Side-chain changes in a minibinder against a winged helix-turn-helix regulator

The target was a winged helix-turn-helix transcriptional regulator from Alphaproteobacteria. Its largely helical site posed a mixed chemical problem: small alanines and a proline lay among bulkier leucine, methionine and valine side chains, interrupted by asparagine, arginine and glutamate. A binder had to cover this uneven nonpolar surface while accommodating the polar groups. All structures and binding outcomes described here were computed, and none was measured in an experiment.

Target sequence: MSDSPPPPDDLFSVLTEIGIIHQLSSTAFERVLPDDMRLSHFTLLHHLARLGGGWSPARLASALQVTKGAITNTVKRMEAKGYVCVEPAPDDGRSKQVSLTPAGLARRNEALMMAVPALAPIAENISADEAAAALPFLTKLRTVFDKARD

Starting binder sequence: SSEEEEEVEEEMEESIAEQIRKVRRELRYLEREIERVERRKRRARRSSSDGGSSEEDDKELKRLKRLYIVYQAFLDMLEDQRMDIIRRLARRRQ

Backbone model:
Amino acid sequence: MSDSPPPPDDLFSVLTEIGIIHQLSSTAFERVLPDDMRLSHFTLLHHLARLGGGWSPARLASALQVTKGAITNTVKRMEAKGYVCVEPAPDDGRSKQVSLTPAGLARRNEALMMAVPALAPIAENISADEAAAALPFLTKLRTVFDKARD
Amino acid sequence: SSEEEEEVEEEMEESIAEQIRKVRRELRYLEREIERVERRKRRARRSSSDGGSSEEDDKELKRLKRLYIVYQAFLDMLEDQRMDIIRRLARRRQ
């Protein structure tokens, strides 16, 4: 039976690669975003597009690993542009929940389309089969980290 | 309300449909450009053109095909998004 935990250098190598890839992809993506959109703005819209609405600012800060002040500013800016809607939560009228508007979904998809030329060289070097094979492992790793945060 | 949620999803579906049309236009443009470069390559082979001209055509063709692959993946994502909305709208109307 193989050892349950991987050797520390293998796990650290994986986390190191993820960190480097995150920095590289964030830098490349920020260069192609619309002039009036920062990476933090896109990250919020993308999160809501993927996972749906109904997120409090506190939950968003936790999910996106930013301060509550930073997420509050991002939500305020996106609400002012009409990309998100902030409403009282159904269970507790004092708390708020954030959802994506049709304009916000459209803007997020426009930003992705502007990123296409930057993705093209990468897509040629990484097959769909390789990406599909890697995704279950990355998802498991994310889930483990999410549970460890409690 | 249920009516407000339905109106929001209808507007989202319309927006995605327009984006799908834009991406399909880009794919058609890329198909024409790929064909144009491929015809140029065939003509260069019949004439005793130098290798530098052929190498530039190979690089351009590679670039165009890379773009096509990514635009096609983006189209697939948009079509999945649109179908999810359509399914939700159909369930609400039952």

The 94-residue binder met the site with two helices. The first ran along the target from Pro102 to Met113, and the second from Asn109 to Glu124. Each mutant was made from, and compared with, the best design so far, called the template. All changes were in the binder.

(1) The affinity of the Leu78Tyr/Gln81Asn mutant was estimated to be far lower than that of the template. In the template, both second-helix residues met the target's Asn109, Leu78 by packing and Gln81 by a hydrogen bond. The mutant could not be placed reliably on the target, so its contacts were unknown. A bulkier ring and a shorter amide may have fitted poorly around Asn109, and neither was kept.

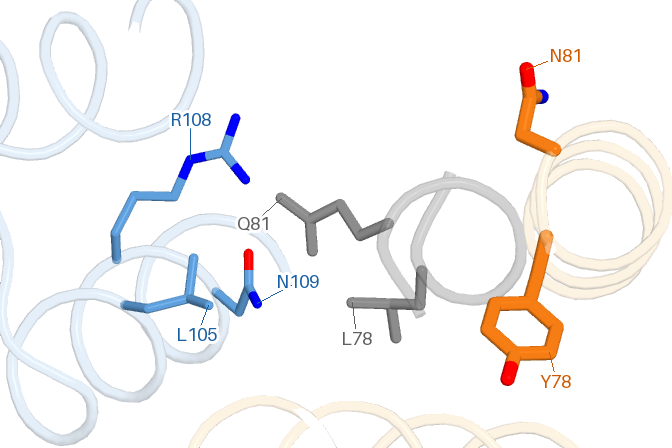
Gln81Asn and Leu78Tyr, with the mutant laid onto the template's pose, near the target's Leu105, Arg108 and Asn109 (old side chains gray, new ones orange, target residues blue). Each close-up shows one of several predicted models, with close polar atoms joined by dashes; the description keeps to bonds found in a majority of the models.

(2) Predicted affinity after Ser15Val and Phe74Leu stood above that of the template. On the first helix, Ser15 had only grazed the target's Pro102 and Ala106, whereas Val15 packed against Ala106, a plausible gain from pairing nonpolar side chains. On the second, Leu74 kept the phenylalanine's contacts with the target's Leu112 and Met113 but gave up Asn109. Binder Met12 and Gln19 gained packing, while Ile16 and Tyr71 lost some. Either change could have been responsible, and both entered the template.

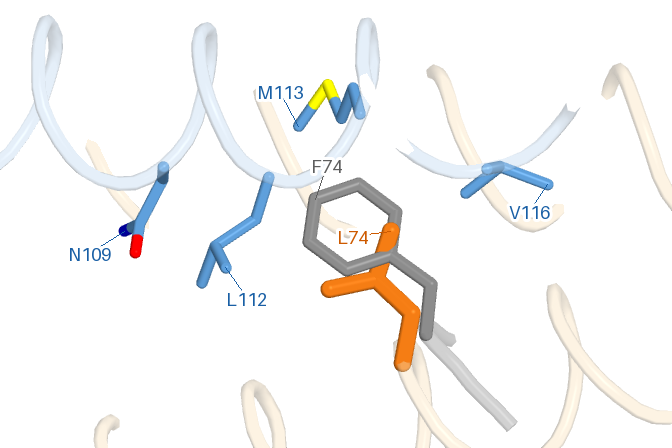
Phe74Leu beside the target's Asn109, Leu112, Met113 and Val116.

(3) With Val15Gln, Lys62Glu and Leu67His, binding was likely to be much poorer. Lys62, on the second helix, had formed a salt bridge with the target's Glu124, and Glu62 put a negative charge beside it instead. Gln15 and His67 still touched the target's Ala106 and Ala120, respectively, but set polar groups against methyl side chains. Repulsion and poorer nonpolar matching may both have contributed. The template was retained.

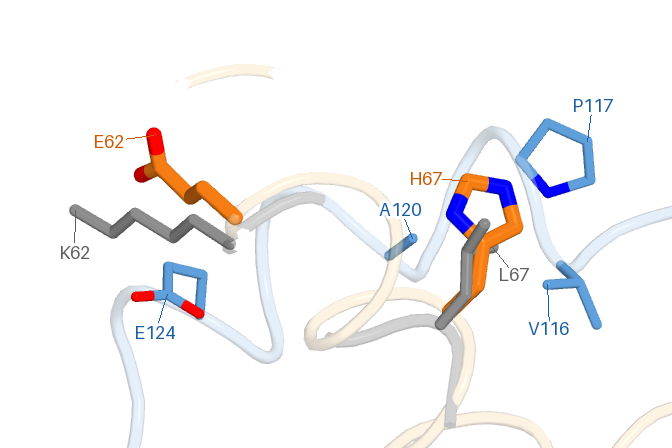
Leu67His and Lys62Glu with the target's Val116, Pro117, Ala120 and Glu124.

(4) Against the template, the Glu11Ala/Val15Thr mutant lost on predicted affinity. Both first-helix positions kept their target partners, Pro102 for residue 11 and Ala106 for residue 15, so the contacts did not explain the loss. Alanine offered less surface, and threonine replaced one of valine's methyl groups with a hydroxyl, either of which might have mattered. The changes were dropped.

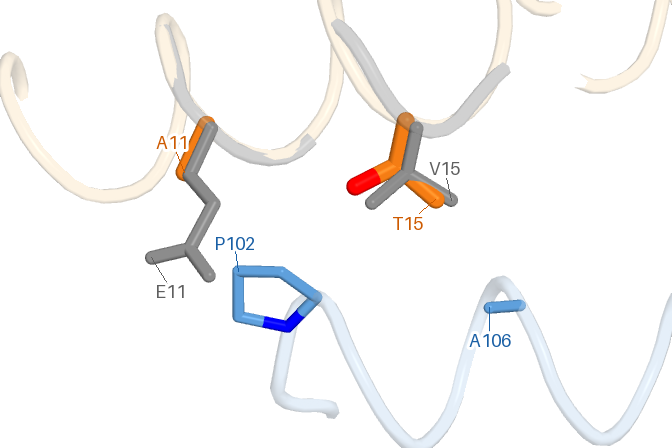
Val15Thr and Glu11Ala near the target's Pro102 and Ala106.

(5) Val8Leu, Glu11Leu and Lys62Leu were evaluated together, and the computed effect on binding was unfavorable. Leu8 and Leu11 packed on the target's Pro102 as their predecessors had, and binder Val15 now reached it too. Leu62 still touched the target's Glu124 but could not form a salt bridge. The added nonpolar surface may have failed to repay that loss, and the template was unchanged.

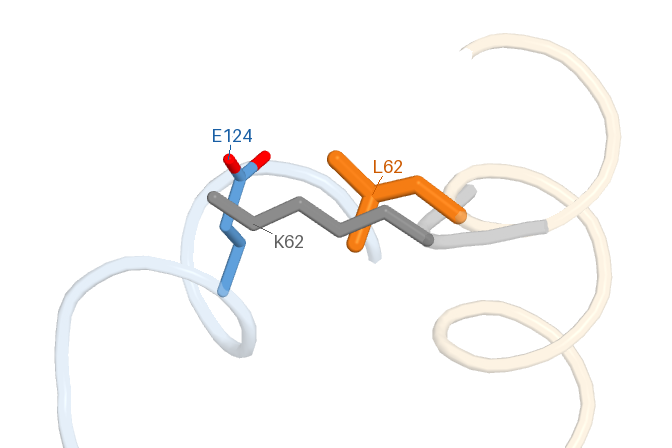
Lys62Leu next to the target's Glu124.

(6) Introducing Arg66Phe and Leu78His left predicted affinity about the same, although the binder shifted on the target. Arg66, on the second helix, had packed against the target's Ala120 and Glu124, whereas Phe66 lay on Leu119 and Ala123. His78 made only glancing contact where leucine had packed on the target's Asn109. Binder Gln19 lost its hydrogen bonds, while Val15, Arg63 and Leu67 gained packing. These effects may have cancelled, and neither change was adopted.

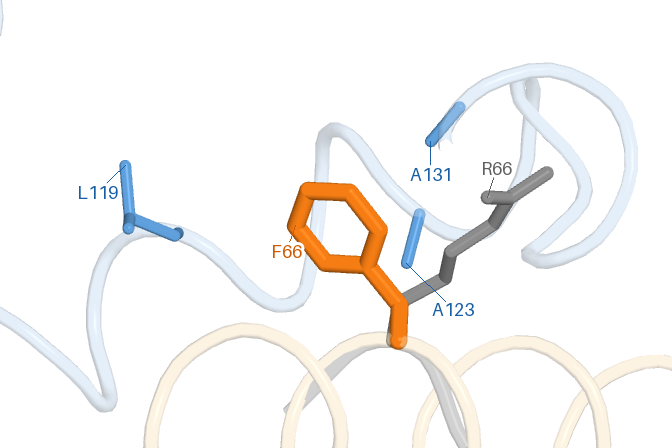
Arg66Phe, with the old binder laid onto the new pose, near the target's Leu119, Ala123 and Ala131.

(7) The Met12Thr/Val15Phe/Arg66Lys mutant was estimated to have far lower affinity than the template. No dependable pose emerged, leaving the cause uncertain. Met12, on the first helix, had spanned the target's Leu100, Thr101, Pro102 and Leu105, a reach that threonine was unlikely to match. Phenylalanine may have been too large against the target's Ala106, while lysine preserved the charge near Glu124. All three changes were discarded.

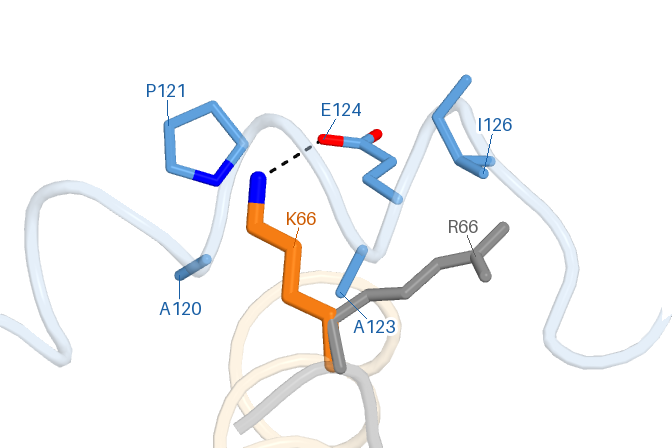
Arg66Lys with the target's Ala120, Pro121, Ala123, Glu124 and Ile126.

(8) After Val8Thr and Ile16Val, modelled affinity stood above the template's. Thr8 kept valine's contact with the target's Pro102. Ile16 had scarcely reached the target's Asn109, whereas the smaller Val16 packed on Leu105. Binder Gln81 also gained contact with Leu105, although Leu74 and Met77 lost the target's Leu112. Closer seating around Leu105 was a possible explanation, but the two first-helix changes were not tested separately. Both were carried forward.

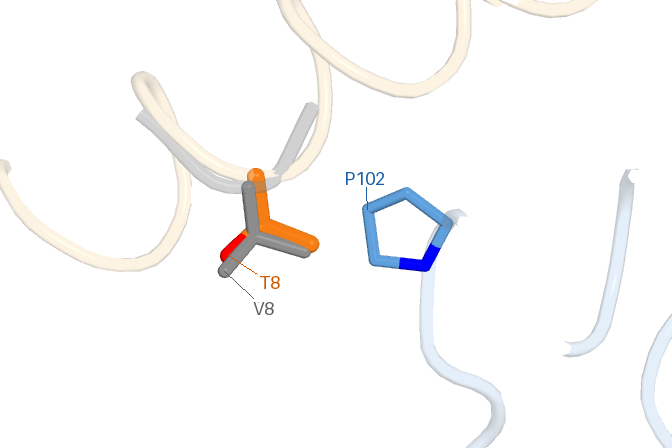
Val8Thr against the target's Pro102.

(9) With Glu14Arg, Glu35Pro and Arg66Ala, binding was expected to be better. Residues 14 and 35, on the first helix, had no persistent target contact before or after. Ala66 gave up arginine's salt bridge to the target's Glu124 and its contact with Pro121, but packed on Ala120, Ala123 and Glu124. Binder Leu74 and Met77 regained the target's Leu112, while Gln19 and Val70 lost some packing. The small side chain may have let the helices sit closer, although indirect effects of the other changes could not be excluded. This mutant became the template.

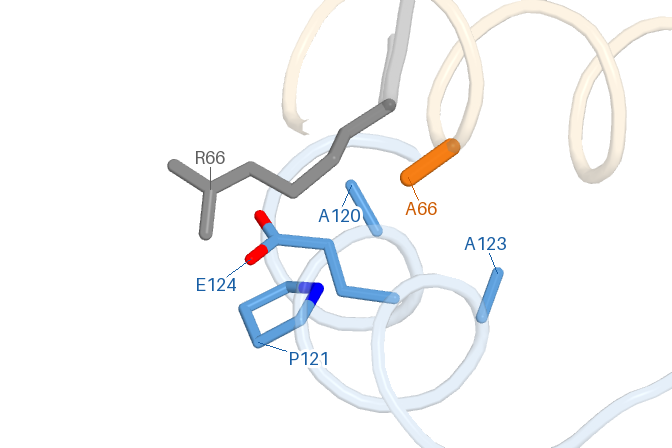
Arg66Ala beside the target's Ala120, Pro121, Ala123 and Glu124.

(10) The Met12Leu/Asp84Gly mutant lost heavily to the template on predicted affinity. Leu12 kept the target's Pro102 and Leu105 but missed Thr101, which the longer, unbranched methionine had reached. Residue 84 made no lasting target contact in either form, though glycine could have destabilized the second helix. Neither change was kept.

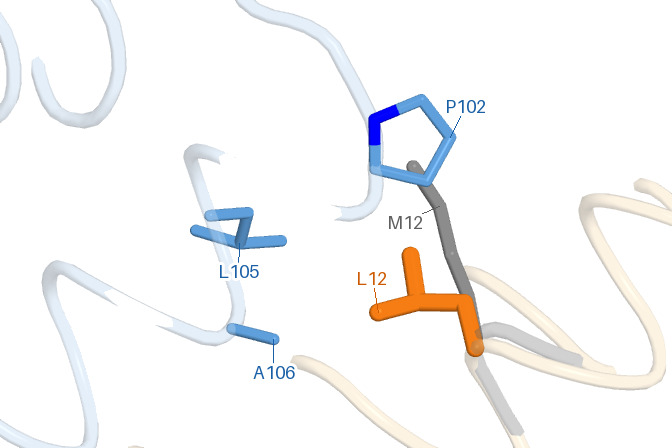
Met12Leu, with the old binder laid onto the new pose, near the target's Pro102, Leu105 and Ala106.

(11) Gln19Asp and Leu67Ile were assessed as a pair, and the predicted effect on binding was neutral. Asp19 retained the hydrogen bond to the target's Asn109 and the packing on Asn109 and Met113. It lost the bond to the Ala106 backbone, consistent with a carboxylate lacking glutamine's donor group. Ile67 only brushed the target's Ala120, on which leucine had packed. New contacts from binder Val15 and Lys22 may have compensated. The template stayed as it was.

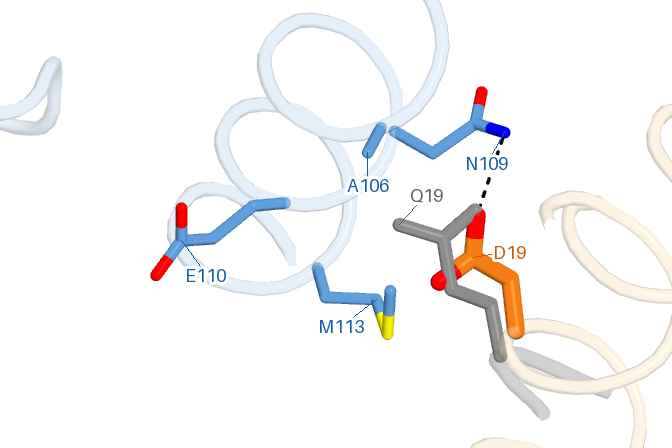
Gln19Asp with the target's Ala106, Asn109, Glu110 and Met113.

(12) Introducing Met12Leu and Val15Met decreased predicted affinity. Leu12 touched only the target's Pro102, losing Thr101 and Leu105, while Met15 remained on Ala106. Binder Glu11, Val16 and Gln19 each lost packing as well, although Lys22 gained some. This suggested a looser first helix, which a methionine one turn along did not rescue. The pair was not adopted.

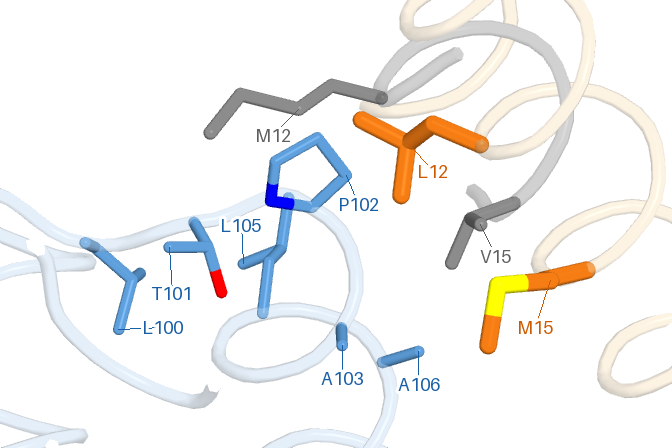
Met12Leu and Val15Met along the target's Leu100 to Ala103, Leu105 and Ala106.

(13) The affinity of the Ser2Arg/Gln81Asp mutant was estimated to be close to the template's. Residue 2, at the start of the first helix, had no stable target contact either way. Gln81 had packed on the target's Leu105 and hydrogen-bonded to Asn109, whereas Asp81 formed salt bridges with the target's Arg50 and Arg108. The backbone of binder Met77 also bonded to Arg50, but Gln19 lost both hydrogen bonds. One polar network apparently replaced another, and the template was retained.

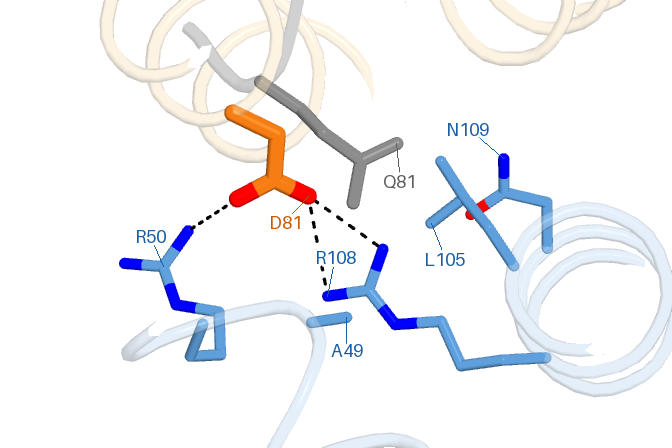
Gln81Asp among the target's Ala49, Arg50, Leu105, Arg108 and Asn109.

(14) Computed affinity after Lys62Arg and Gln81Asp stood about level with the template's. Lys62 had packed on the target's Glu124, now without a salt bridge, and Arg62 kept the positive charge but made only marginal contact. Asp81 again paired with the target's Arg50 and Arg108, and binder Gln19 again lost its hydrogen bonds. The same trade seemed to apply, and neither change was taken up.

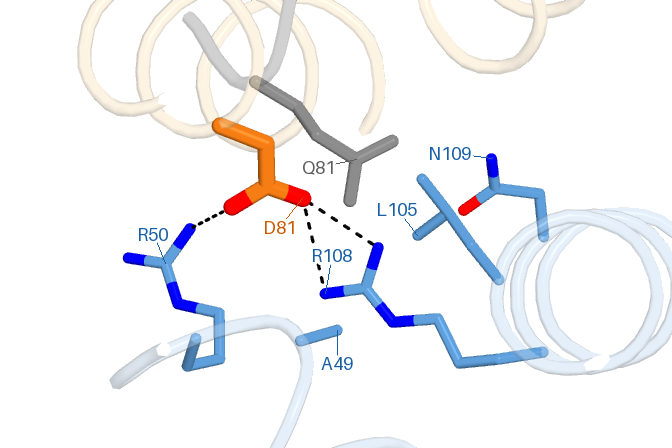
Gln81Asp shown with the target's Arg50, Arg108 and neighboring residues.

(15) With Leu67Ile and Gln81Asp, binding was likely to be comparable. Ile67 exchanged leucine's packing on the target's Ala120 for light contact with Val116 and Ala120. Asp81 formed the same salt bridges, while binder Gln19 lost its hydrogen bonds and Met77 packed on the target's His46. The recurring pattern suggested that aspartate rearranged the interface without a net benefit. The template was unchanged.

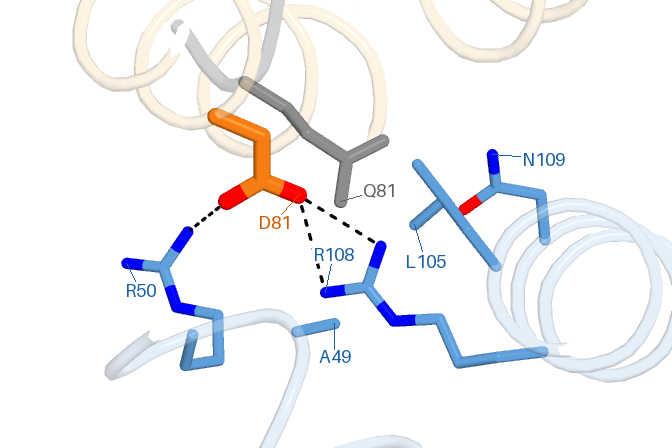
Gln81Asp near the target's Arg50, Leu105, Arg108 and Asn109.

(16) Against the template, the Met12Leu/Leu67Phe mutant lost by a wide margin on modelled affinity. Leu12 once more failed to reach the target's Thr101. Phe67 extended leucine's contact with the target's Ala120 to Val116 and Pro117, but broader contact need not mean a better fit, and the ring may have been too bulky. Both changes were discarded.

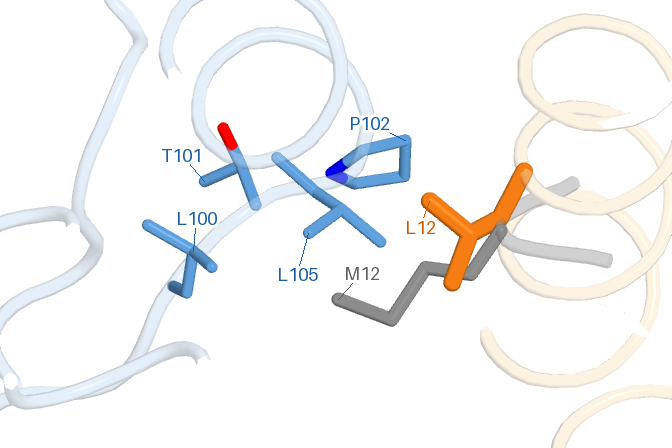
Met12Leu beside the target's Leu100, Thr101, Pro102 and Leu105.

(17) Glu11Arg and Val15Ile were evaluated together, and the predicted effect on binding was neutral. Arg11 packed on the target's Pro102 as glutamate had, suggesting that the charge mattered little there. Ile15 kept the target's Ala106 and added Pro102, while preserving valine's branched, nonpolar character. The template was retained.

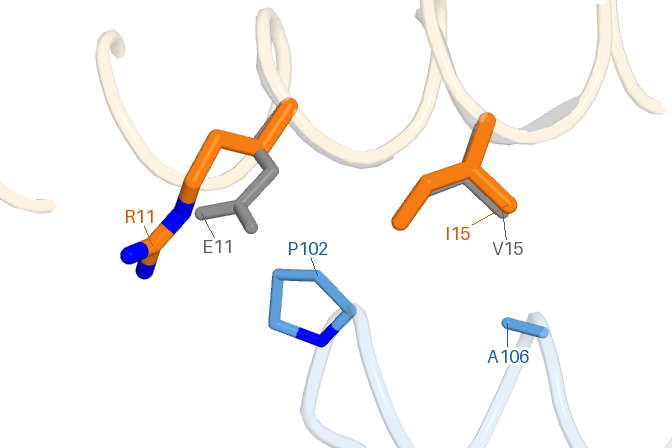
Val15Ile and Glu11Arg against the target's Pro102 and Ala106.

The best design overall was mutant 9, which carried Val8Thr, Glu14Arg, Ser15Val, Ile16Val, Glu35Pro, Arg66Ala and Phe74Leu. It was predicted to bind far better than the starting design, with a confidently modelled interface.

Final binder sequence: SSEEEEETEEEMERVVAEQIRKVRRELRYLEREIPRVERRKRRARRSSSDGGSSEEDDKELKRLKALYIVYQALLDMLEDQRMDIIRRLARRRQ

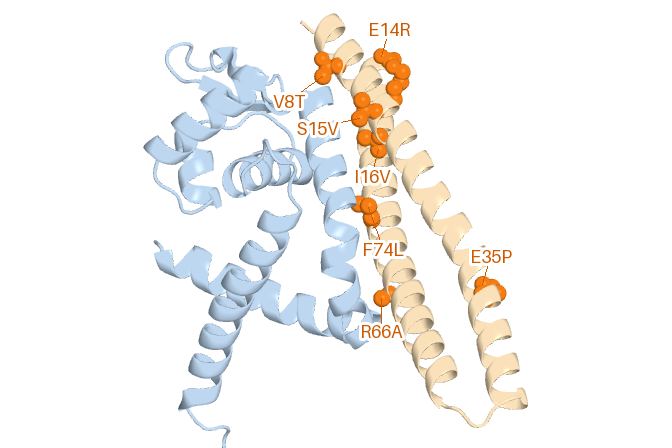
The whole final complex, with the target in pale blue, the binder in pale orange and the side chains that differ from the start as orange spheres.

Because every mutant combined changes, preferences at single positions remained inferences. On the binder's first helix, the predictions favored methionine at 12, spanning the target's Thr101, Pro102 and Leu105; every mutant that replaced it fared worse. They favored valine or isoleucine at 15 against the target's Ala106, with Thr8 on Pro102 and Val16 on Leu105. On the second helix, they favored modest nonpolar side chains: Ala66 and Leu67 over the target's Ala120, and Leu74 on Leu112 and Met113. Binder Val70, Tyr71 and Met77, which were never varied, extended this packing.

Binder Gln19 and Gln81 supplied hydrogen bonds to the target's Asn109, and aspartate at either position was tolerated without a predicted gain. Lysine or arginine at 62 suited the neighborhood of the target's Glu124, whereas a salt bridge from 66 appeared dispensable. The predictions argued against glutamate or leucine at 62, polar or much larger residues at 15, rings at 67, and the pairing of Tyr78 with Asn81.